# Side-chain swaps in a minibinder against a bacterial NIL domain protein

The starting design is an 81-residue minibinder that lays its second strand along a strand of its target, a bacterial NIL domain-containing protein, and rests its first helix on the neighboring surface. All structures here are computer models, and the binding effects estimated from them have not been tested in the laboratory.

Target: MKLRVYLTFNTATVREPIIWKLGKTFDVMTNIRTAEVKENTGLVGLELEGKSDVVEAAVKWLTEQGVHVEPIEQNVIEG

Starting design: GIQRIEERVPLMGEDTKLLFILESKSNDELNYMFERLMAITIELAEKGKLVSKSVKKELSSLLKEMKKNGVSVSVYQIPIQ

Here is the predicted structure of the unmutated complex.
């Protein structure tokens, strides 16, 4: 399963190496594609690749850390 | 303006944002480095000249390490709409 997401970090989470922790916690490949940084927040375009149940668990874990996760469709960006 | 990350990070002003685009695949070490870069960029914007010498040294070391690892990152300074 390959999933593309936008991650939104708030003031607290943007200072933590959450994506690094994700890669250490779950057997998934991560690829940071883009990041927008403004006013103590971050918006990161991330690719996750691995077994579907592991990728889903990784997304749940991100939400538990306080990171907002928004799926990216190939032709559509939810806004 | 457009700058490559190899030498320095552009300053983020109160009416601007920084957009980073990675042109190479990332891995766990590069993810950590990049997340540290984001955090340092924010601290520089918050504190300006009051940022500690240790943070400035970390930034310099981080940029060196990223260049050593062949990190290809484009950085854009963009006005906030």
């Amino acid at each position: 399963m390959k999933l593309r997401v936008y991650l939104t970090f708030n003031t607290a989470t943007v200072r933590e190496p959450i994506i690094w922790k994700l890669g250490k916690t779950f057997d998934v490949m991560t690829n940071i594609r883009t990041a927008e940084v403004k006013e103590n927040t971050g918006l990161v375009g991330l690719e996750l690749e691995g077994k579907s149940d592991v990728v889903e668990a990784a997304v749940k874990w991100l939400t538990e850390q306080g990171v907002h996760v928004e799926p990216i469709e190939q032709n559509v960006i939810e806004g | 303006g457009i700058q490559r990350i190899e030498e320095r990070v552009p300053l983020m002003g109160e009416d601007t944002k920084l957009l980073f685009i990675l042109e190479s695949k990332s891995n766990d070490e590069l993810n950590y480095m990049f997340e540290r870069l984001m955090a340092i960029t924010i601290e520089l914007a918050e504190k300006g000249k009051l940022v500690s010498k240790s943070v400035k040294k970390e930034l310099s070391s981080l940029l060196k390490e990223m260049k050593k690892n062949g990190v290809s990152v484009s950085v854009y300074q963009i006005p906030i709409q």

Target residues are always labelled as such, and all others belong to the binder. Each mutant is made from the current lead, initially the starting design, and compared with it.

## The second strand and its neighbors

Met12, in a loop, lies against target Val37 and Lys38. What does Met12Glu do?

Prediction: No appreciable change, so the lead stays. Glu12 makes no lasting target contact, which suggests that the methionine's packing is dispensable.

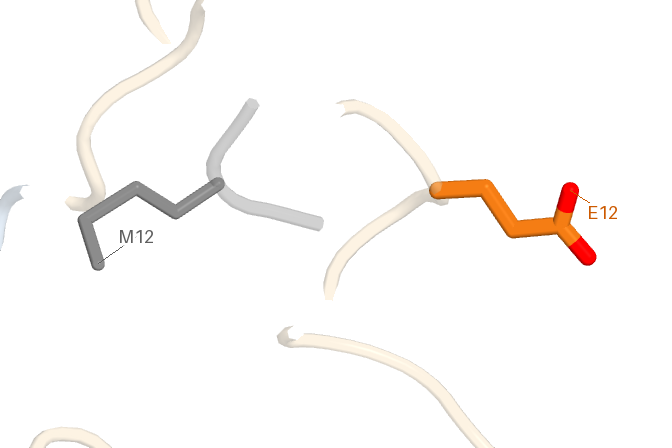
Met12Glu, with the old side chain gray and the new one orange; target residues, blue in these close-ups, are too distant to appear here. Throughout, dashed lines are the polar contacts of just the one model drawn; a bond that most other predictions lack is treated as absent in the text.

Leu19, on the second strand, touches target Glu36, while Asn31, on the helix, meets target Ile19 and Ile32 and hydrogen-bonds to target Thr30. How does Leu19Ile/Asn31His fare?

Prediction: A large predicted loss, with no reliable placement of the binder. A rigid histidine ring may fit poorly where the amide sits, but either swap could be responsible.

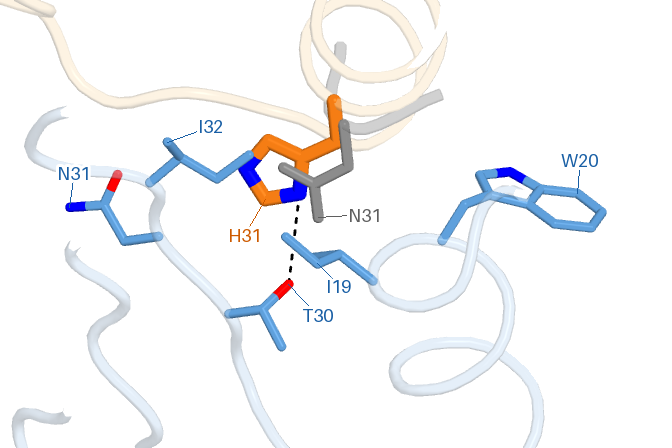
Asn31His near target Ile19, Trp20, Thr30 and Ile32.

Phe20 forms a backbone hydrogen bond with target Ala35 and covers target Ala35 and Val37. What follows from Phe20Ile?

Prediction: The swap is expected to hurt greatly, and the binding position becomes uncertain. Isoleucine is also hydrophobic, so the ring's reach and flat shape probably matter.

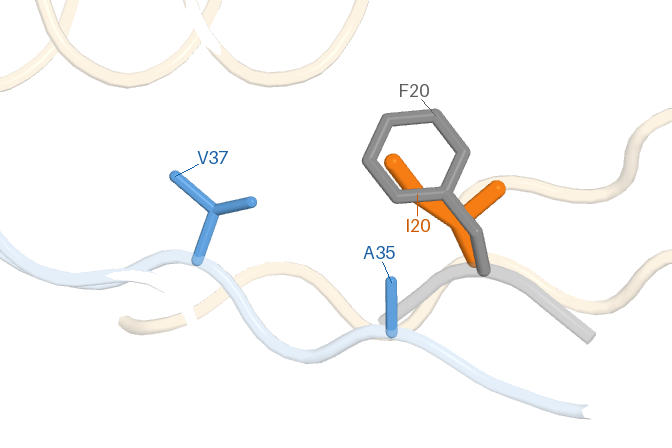
Phe20Ile beside target Ala35 and Val37.

## The first helix and the loop before it

Phe34 rests on target Ile32 and Ala35. How does Phe34Ile compare?

Prediction: About level, and the swap is not kept. Ile34 still reaches target Ile32 but loses target Ala35, while Met38 picks up target Val14 and Gly42. A smaller hydrophobic group seems adequate here.

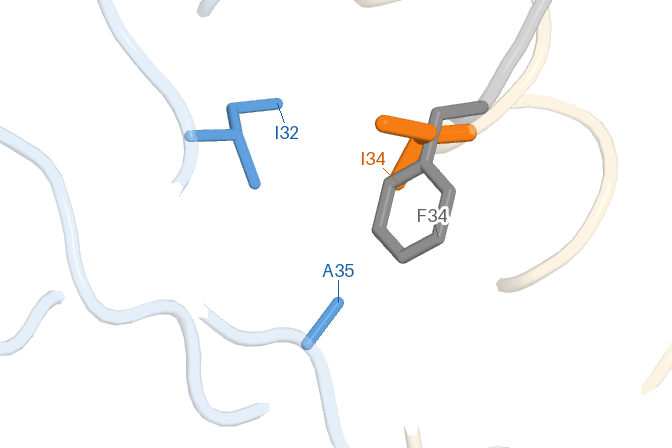
Phe34Ile beside target Ile32 and Ala35.

What about Phe34Tyr, which adds a hydroxyl to the ring facing target Ile32 and Ala35?

Prediction: This mutant is expected to be a much weaker binder, and its docking is unresolved. The nonpolar patch that accepts isoleucine probably offers a hydroxyl too little room or no hydrogen-bond partner.

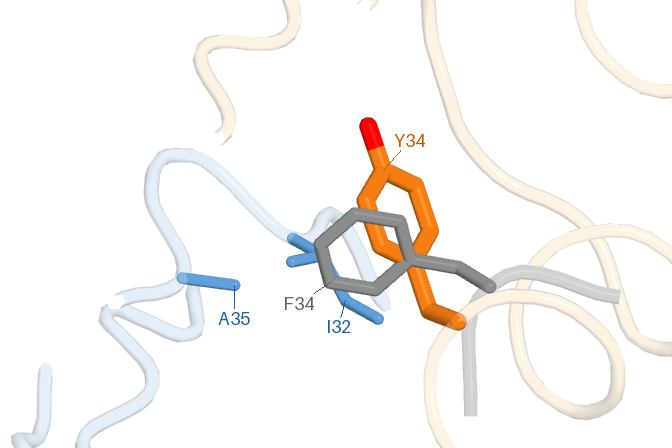
Phe34Tyr beside target Ile32 and Ala35.

Loop residue Ser26 hydrogen-bonds to the backbone of target Thr30 and Ile32, and through its own backbone to target Asn31. What is the effect of Ser26Leu?

Prediction: A predicted loss, without a dependable model of the complex. Leucine is bulkier and has no hydroxyl, so it likely disrupts this close polar contact.

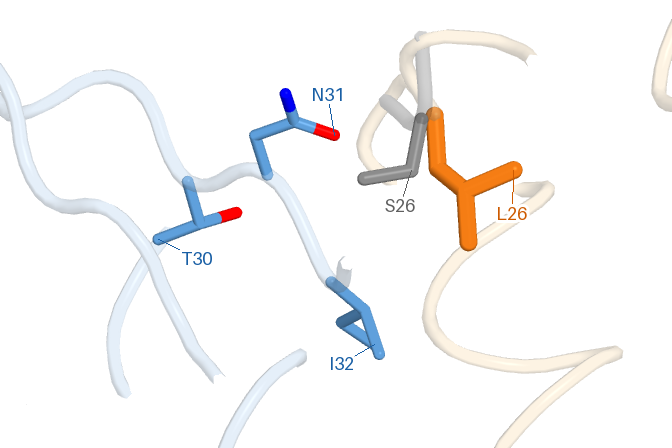
Ser26Leu near target Thr30, Asn31 and Ile32.

Glu35 sits against target Pro17 and hydrogen-bonds to the backbone of target Ile18, Ile19 and Trp20, while Phe20 covers target Ala35 and Val37. What does Phe20Met/Glu35Gln do?

Prediction: The pair is expected to hurt badly, and no clear binding arrangement emerges. Glu35 appears to cap the start of a target helix, where exposed backbone NH groups favor a negative charge. Glutamine lacks that charge, but losing the Phe20 ring could also explain the result.

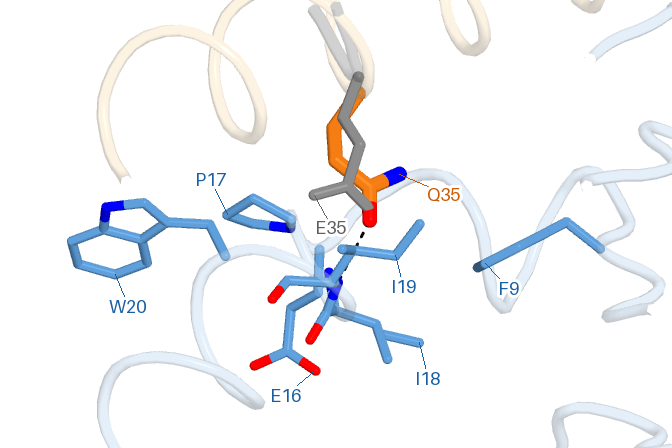
Glu35Gln near target Pro17, Ile18, Ile19 and Trp20.

## Across the sheet and the helix face

Gln3 and Pro10, on the first strand, have no stable contact with the target. How does Gln3His/Pro10Tyr fare?

Prediction: A predicted gain, and this mutant becomes the current lead. Neither new residue holds a target contact. Elsewhere, Phe34 gains target Thr34, and Met38 trades target Val37 for target Phe9 and Gly42. These shifts do not clearly explain the gain, and neither swap can be credited alone.

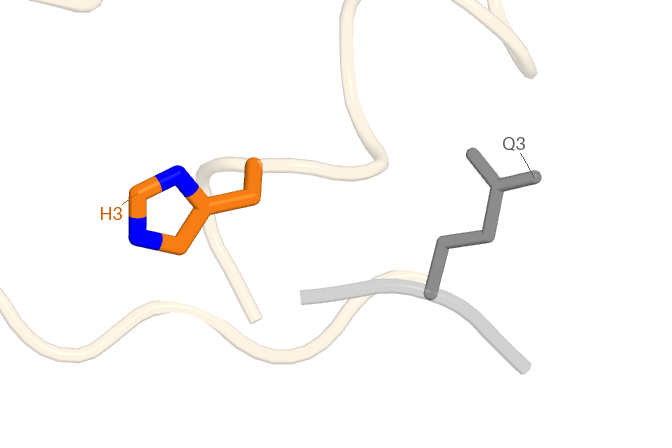
Gln3His, with no target residue near enough to show.

Leu22 forms a backbone hydrogen bond with target Arg33, and Met38 nestles against target Phe9, Gly42 and Val44. What comes of Leu22Gln/Met38Trp?

Prediction: Much weaker binding is expected, and the binder cannot be placed with confidence. Tryptophan may be too large for the space that flexible methionine fills, though a polar residue at position 22 may contribute.

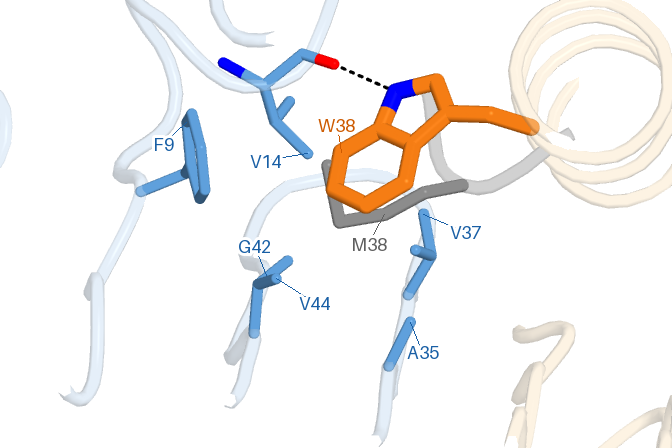
Met38Trp among target Phe9, Val14, Val37, Gly42 and Val44.

Lys17 forms a salt bridge with target Glu36 and touches target Lys38, whereas Ala45 has no steady partner. What does Lys17His/Ala45Leu do?

Prediction: The pair is expected to hurt. His17 keeps target Lys38 but loses the salt bridge, and Leu45 reaches target Val37. The lost charge pair may outweigh the added packing, although the swaps are not tested separately.

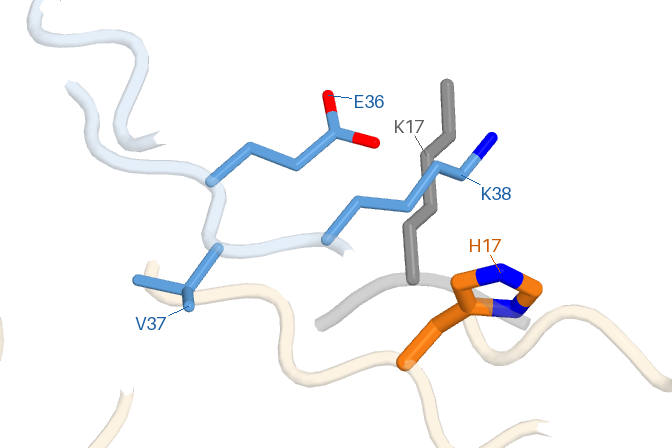
Lys17His beside target Glu36, Val37 and Lys38.

Ile21, on the second strand, only grazes target Arg33 and Thr34. How does Ile21Asp compare?

Prediction: A predicted loss. Asp21 holds no target contact, the binder shifts, and Lys17 loses its salt bridge to target Glu36, though Glu43 gains one to target Arg15. Aspartate is a poor strand former and may unsettle the sheet.

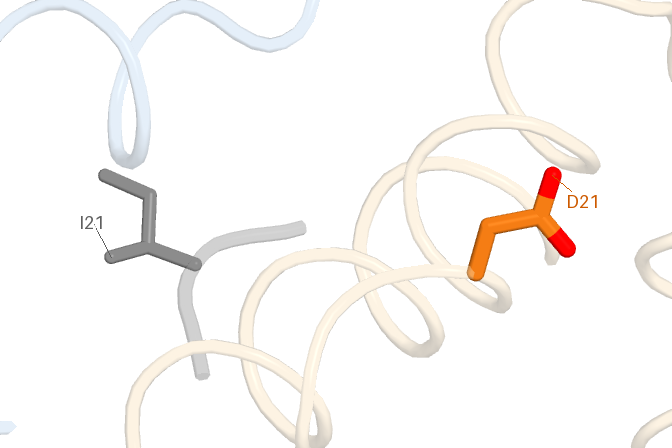
Ile21Asp, with no target residue close enough to draw.

Loop residue Glu14 brushes target Glu39. What is the effect of Glu14Leu?

Prediction: The swap is expected to hurt severely, leaving the complex poorly defined. So faint a contact does not explain this; the binder's own loop may be affected.

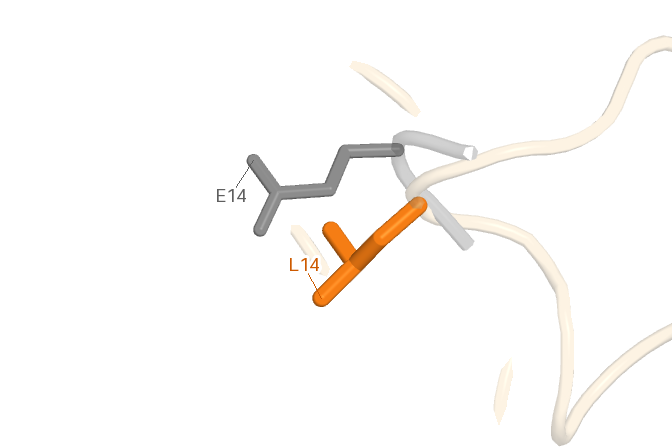
Glu14Leu, with no target residue in drawing range.

Glu35 still hydrogen-bonds to the backbone of target Ile18, Ile19 and Trp20. What happens with Glu35Arg?

Prediction: A large predicted loss, with no trustworthy docked position. Arginine is longer, positive and a hydrogen-bond donor, so it is probably mismatched with the NH groups at the start of the target helix.

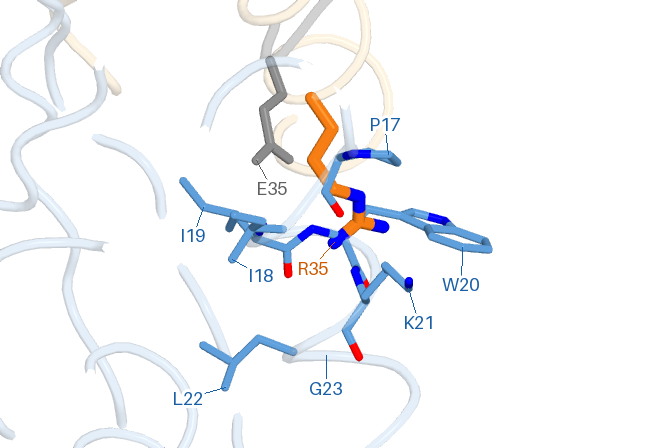
Glu35Arg near target Pro17, Ile18, Ile19, Trp20 and Lys21.

## The first strand and outlying positions

Glu7, on the first strand, makes no lasting contact with the target. What does Glu7Phe do?

Prediction: This mutant is expected to be a much stronger binder and becomes the current lead. The binder repositions, with Phe7 lying across target Ala35, Glu36 and Val37. Arg8 forms backbone hydrogen bonds with target Ala35 and Val37, Ile5 meets target Ile32, and the Lys17 salt bridge disappears. The ring probably favors this new strand pairing by covering a hydrophobic patch ill suited to glutamate.

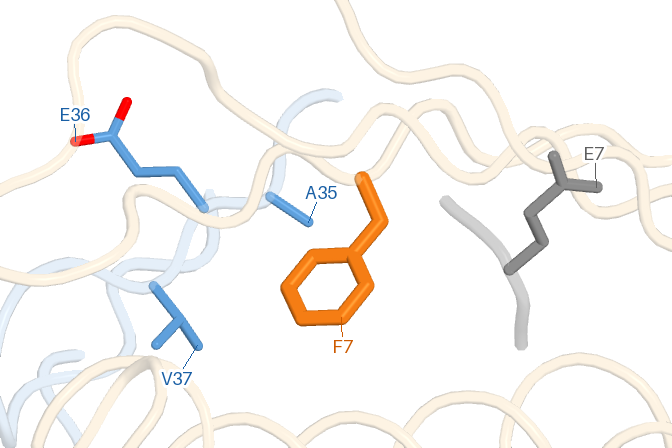
Glu7Phe beside target Ala35, Glu36 and Val37.

Ser60, on the second helix, has no stable target contact. How does Ser60Ala fare?

Prediction: Essentially no change, and the lead stands. Ala60 also stays off the target, which likely explains the indifference.

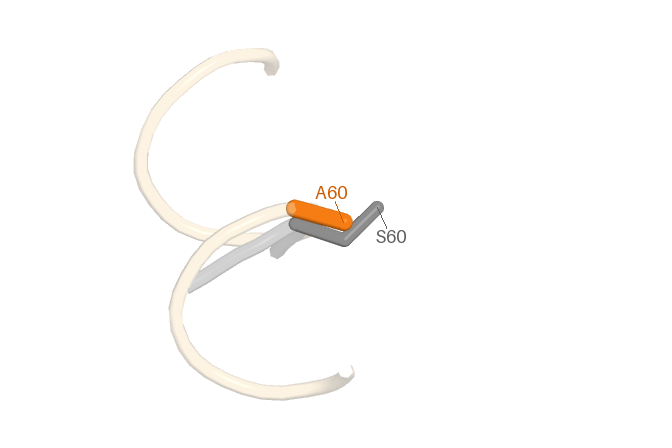
Ser60Ala, with no target residue nearby to show.

Glu6 lightly touches target Ala35, and Glu35 caps the backbone of target Ile18, Ile19 and Trp20. What follows from Glu6Trp/Glu35Leu?

Prediction: Weaker binding is expected. The binder shifts, and Trp6 makes backbone hydrogen bonds with target Arg33 and Ala35. Leu35 touches target Ile19, Trp20 and Ile32 but cannot cap the helix. That is a plausible cause, though Trp6 may share the blame.

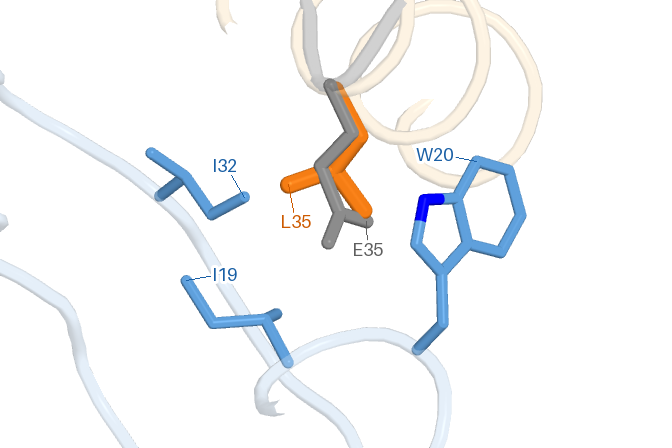
Glu35Leu near target Ile19, Trp20 and Ile32.

In the current lead, Met12 just skims target Glu39. What does Met12Glu do in this setting?

Prediction: Again little difference, and the swap is left behind. Glu12 comes near the like charge of target Glu39, a repulsion that solvent or loop flexibility may soften.

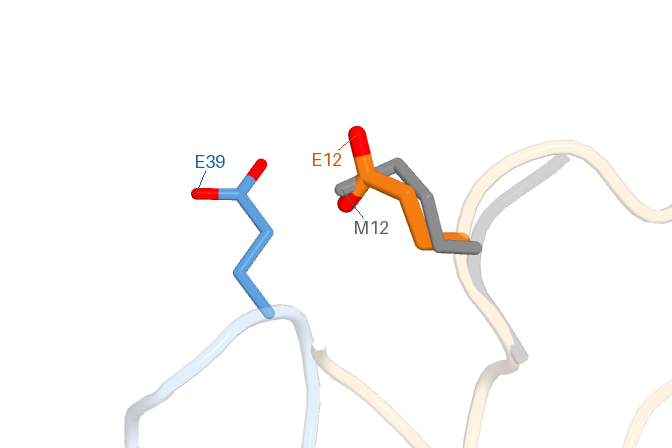
Met12Glu near target Glu39.

## Polar residues of the first helix

Asn31 hydrogen-bonds to target Thr30, and Glu35 to the backbone of target Ile18, Ile19 and Trp20. How does Asn31Gln/Glu35Asp compare?

Prediction: Binding is expected to stay about the same, so the lead is unchanged. Asp35 preserves the capping bonds, while Gln31 bonds to target Thr30 and touches target Ile19 and Ile32. At least in this pairing, keeping the amide and carboxylate seems to matter more than side-chain length.

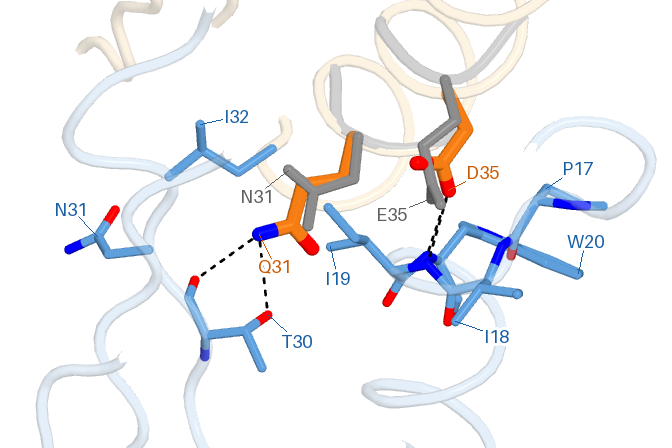
Asn31Gln/Glu35Asp near target Ile18, Ile19, Trp20, Thr30 and Ile32.

Glu29 has no steady partner on the target. What is the effect of Glu29Lys?

Prediction: The swap is expected to help and is carried forward. Lys29 has no steady partner either, but farther along the helix Ala45 gains target Glu39 and Asn40, and Glu46 hydrogen-bonds to target Asn40. The contacts give no direct explanation; an altered charge balance is one possibility.

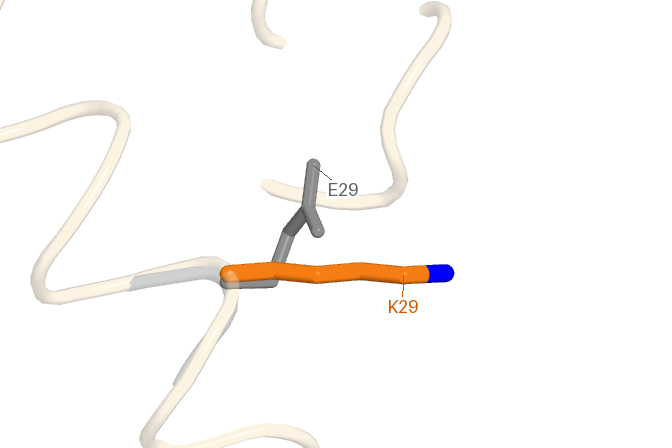
Glu29Lys, with no target residue close enough to appear.

## The whole interface

The best design overall carries Gln3His/Glu7Phe/Pro10Tyr/Glu29Lys. It is expected to be a much stronger binder than the starting design, and its interface is modelled with confidence.

Final design: GIHRIEFRVYLMGEDTKLLFILESKSNDKLNYMFERLMAITIELAEKGKLVSKSVKKELSSLLKEMKKNGVSVSVYQIPIQ

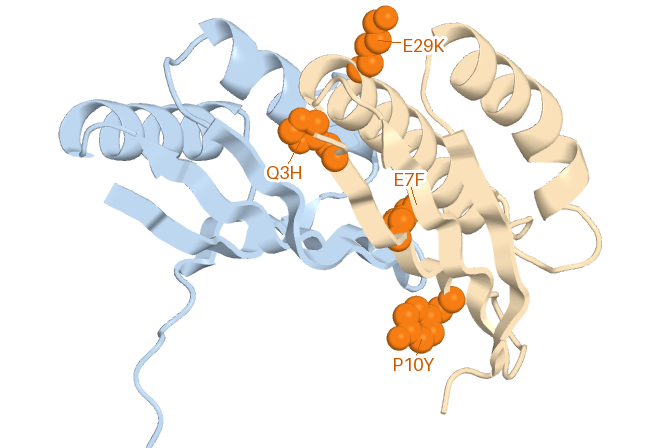
The final complex, with the target pale blue, the binder pale orange and the side chains that differ from the start as orange spheres.

The predictions favor a binder strand that pairs with the backbone of target Ala35 and Val37 and covers their side chains with an aromatic ring. Phe20 supplies that ring in the starting arrangement. In the final one Phe7 does, while Arg8 and Tyr10 make the backbone bonds and Ile5 meets target Ile32.

On the helix, they favor a carboxylate at position 35 to cap target Ile18, Ile19 and Trp20, and an amide at position 31 for target Thr30. Nonpolar side chains fill the middle: phenylalanine or isoleucine at 34, with Met38 against target Phe9 and Val44 and Ile42 against target Val14 and Val37. Around them, Tyr32 rests on target Pro17 and Trp20, Asp28 pairs with target Lys24, and Glu46 bonds to target Thr11 and Asn40, although no swap tests these rim residues or Ile42.

The predictions argue against arginine at 35 and, in the starting arrangement, tyrosine at 34, isoleucine at 20, aspartate at 21 and leucine at 14 or 26. Neutral residues at 35 and tryptophan at 38 also look unfavorable, though that evidence comes only from paired swaps.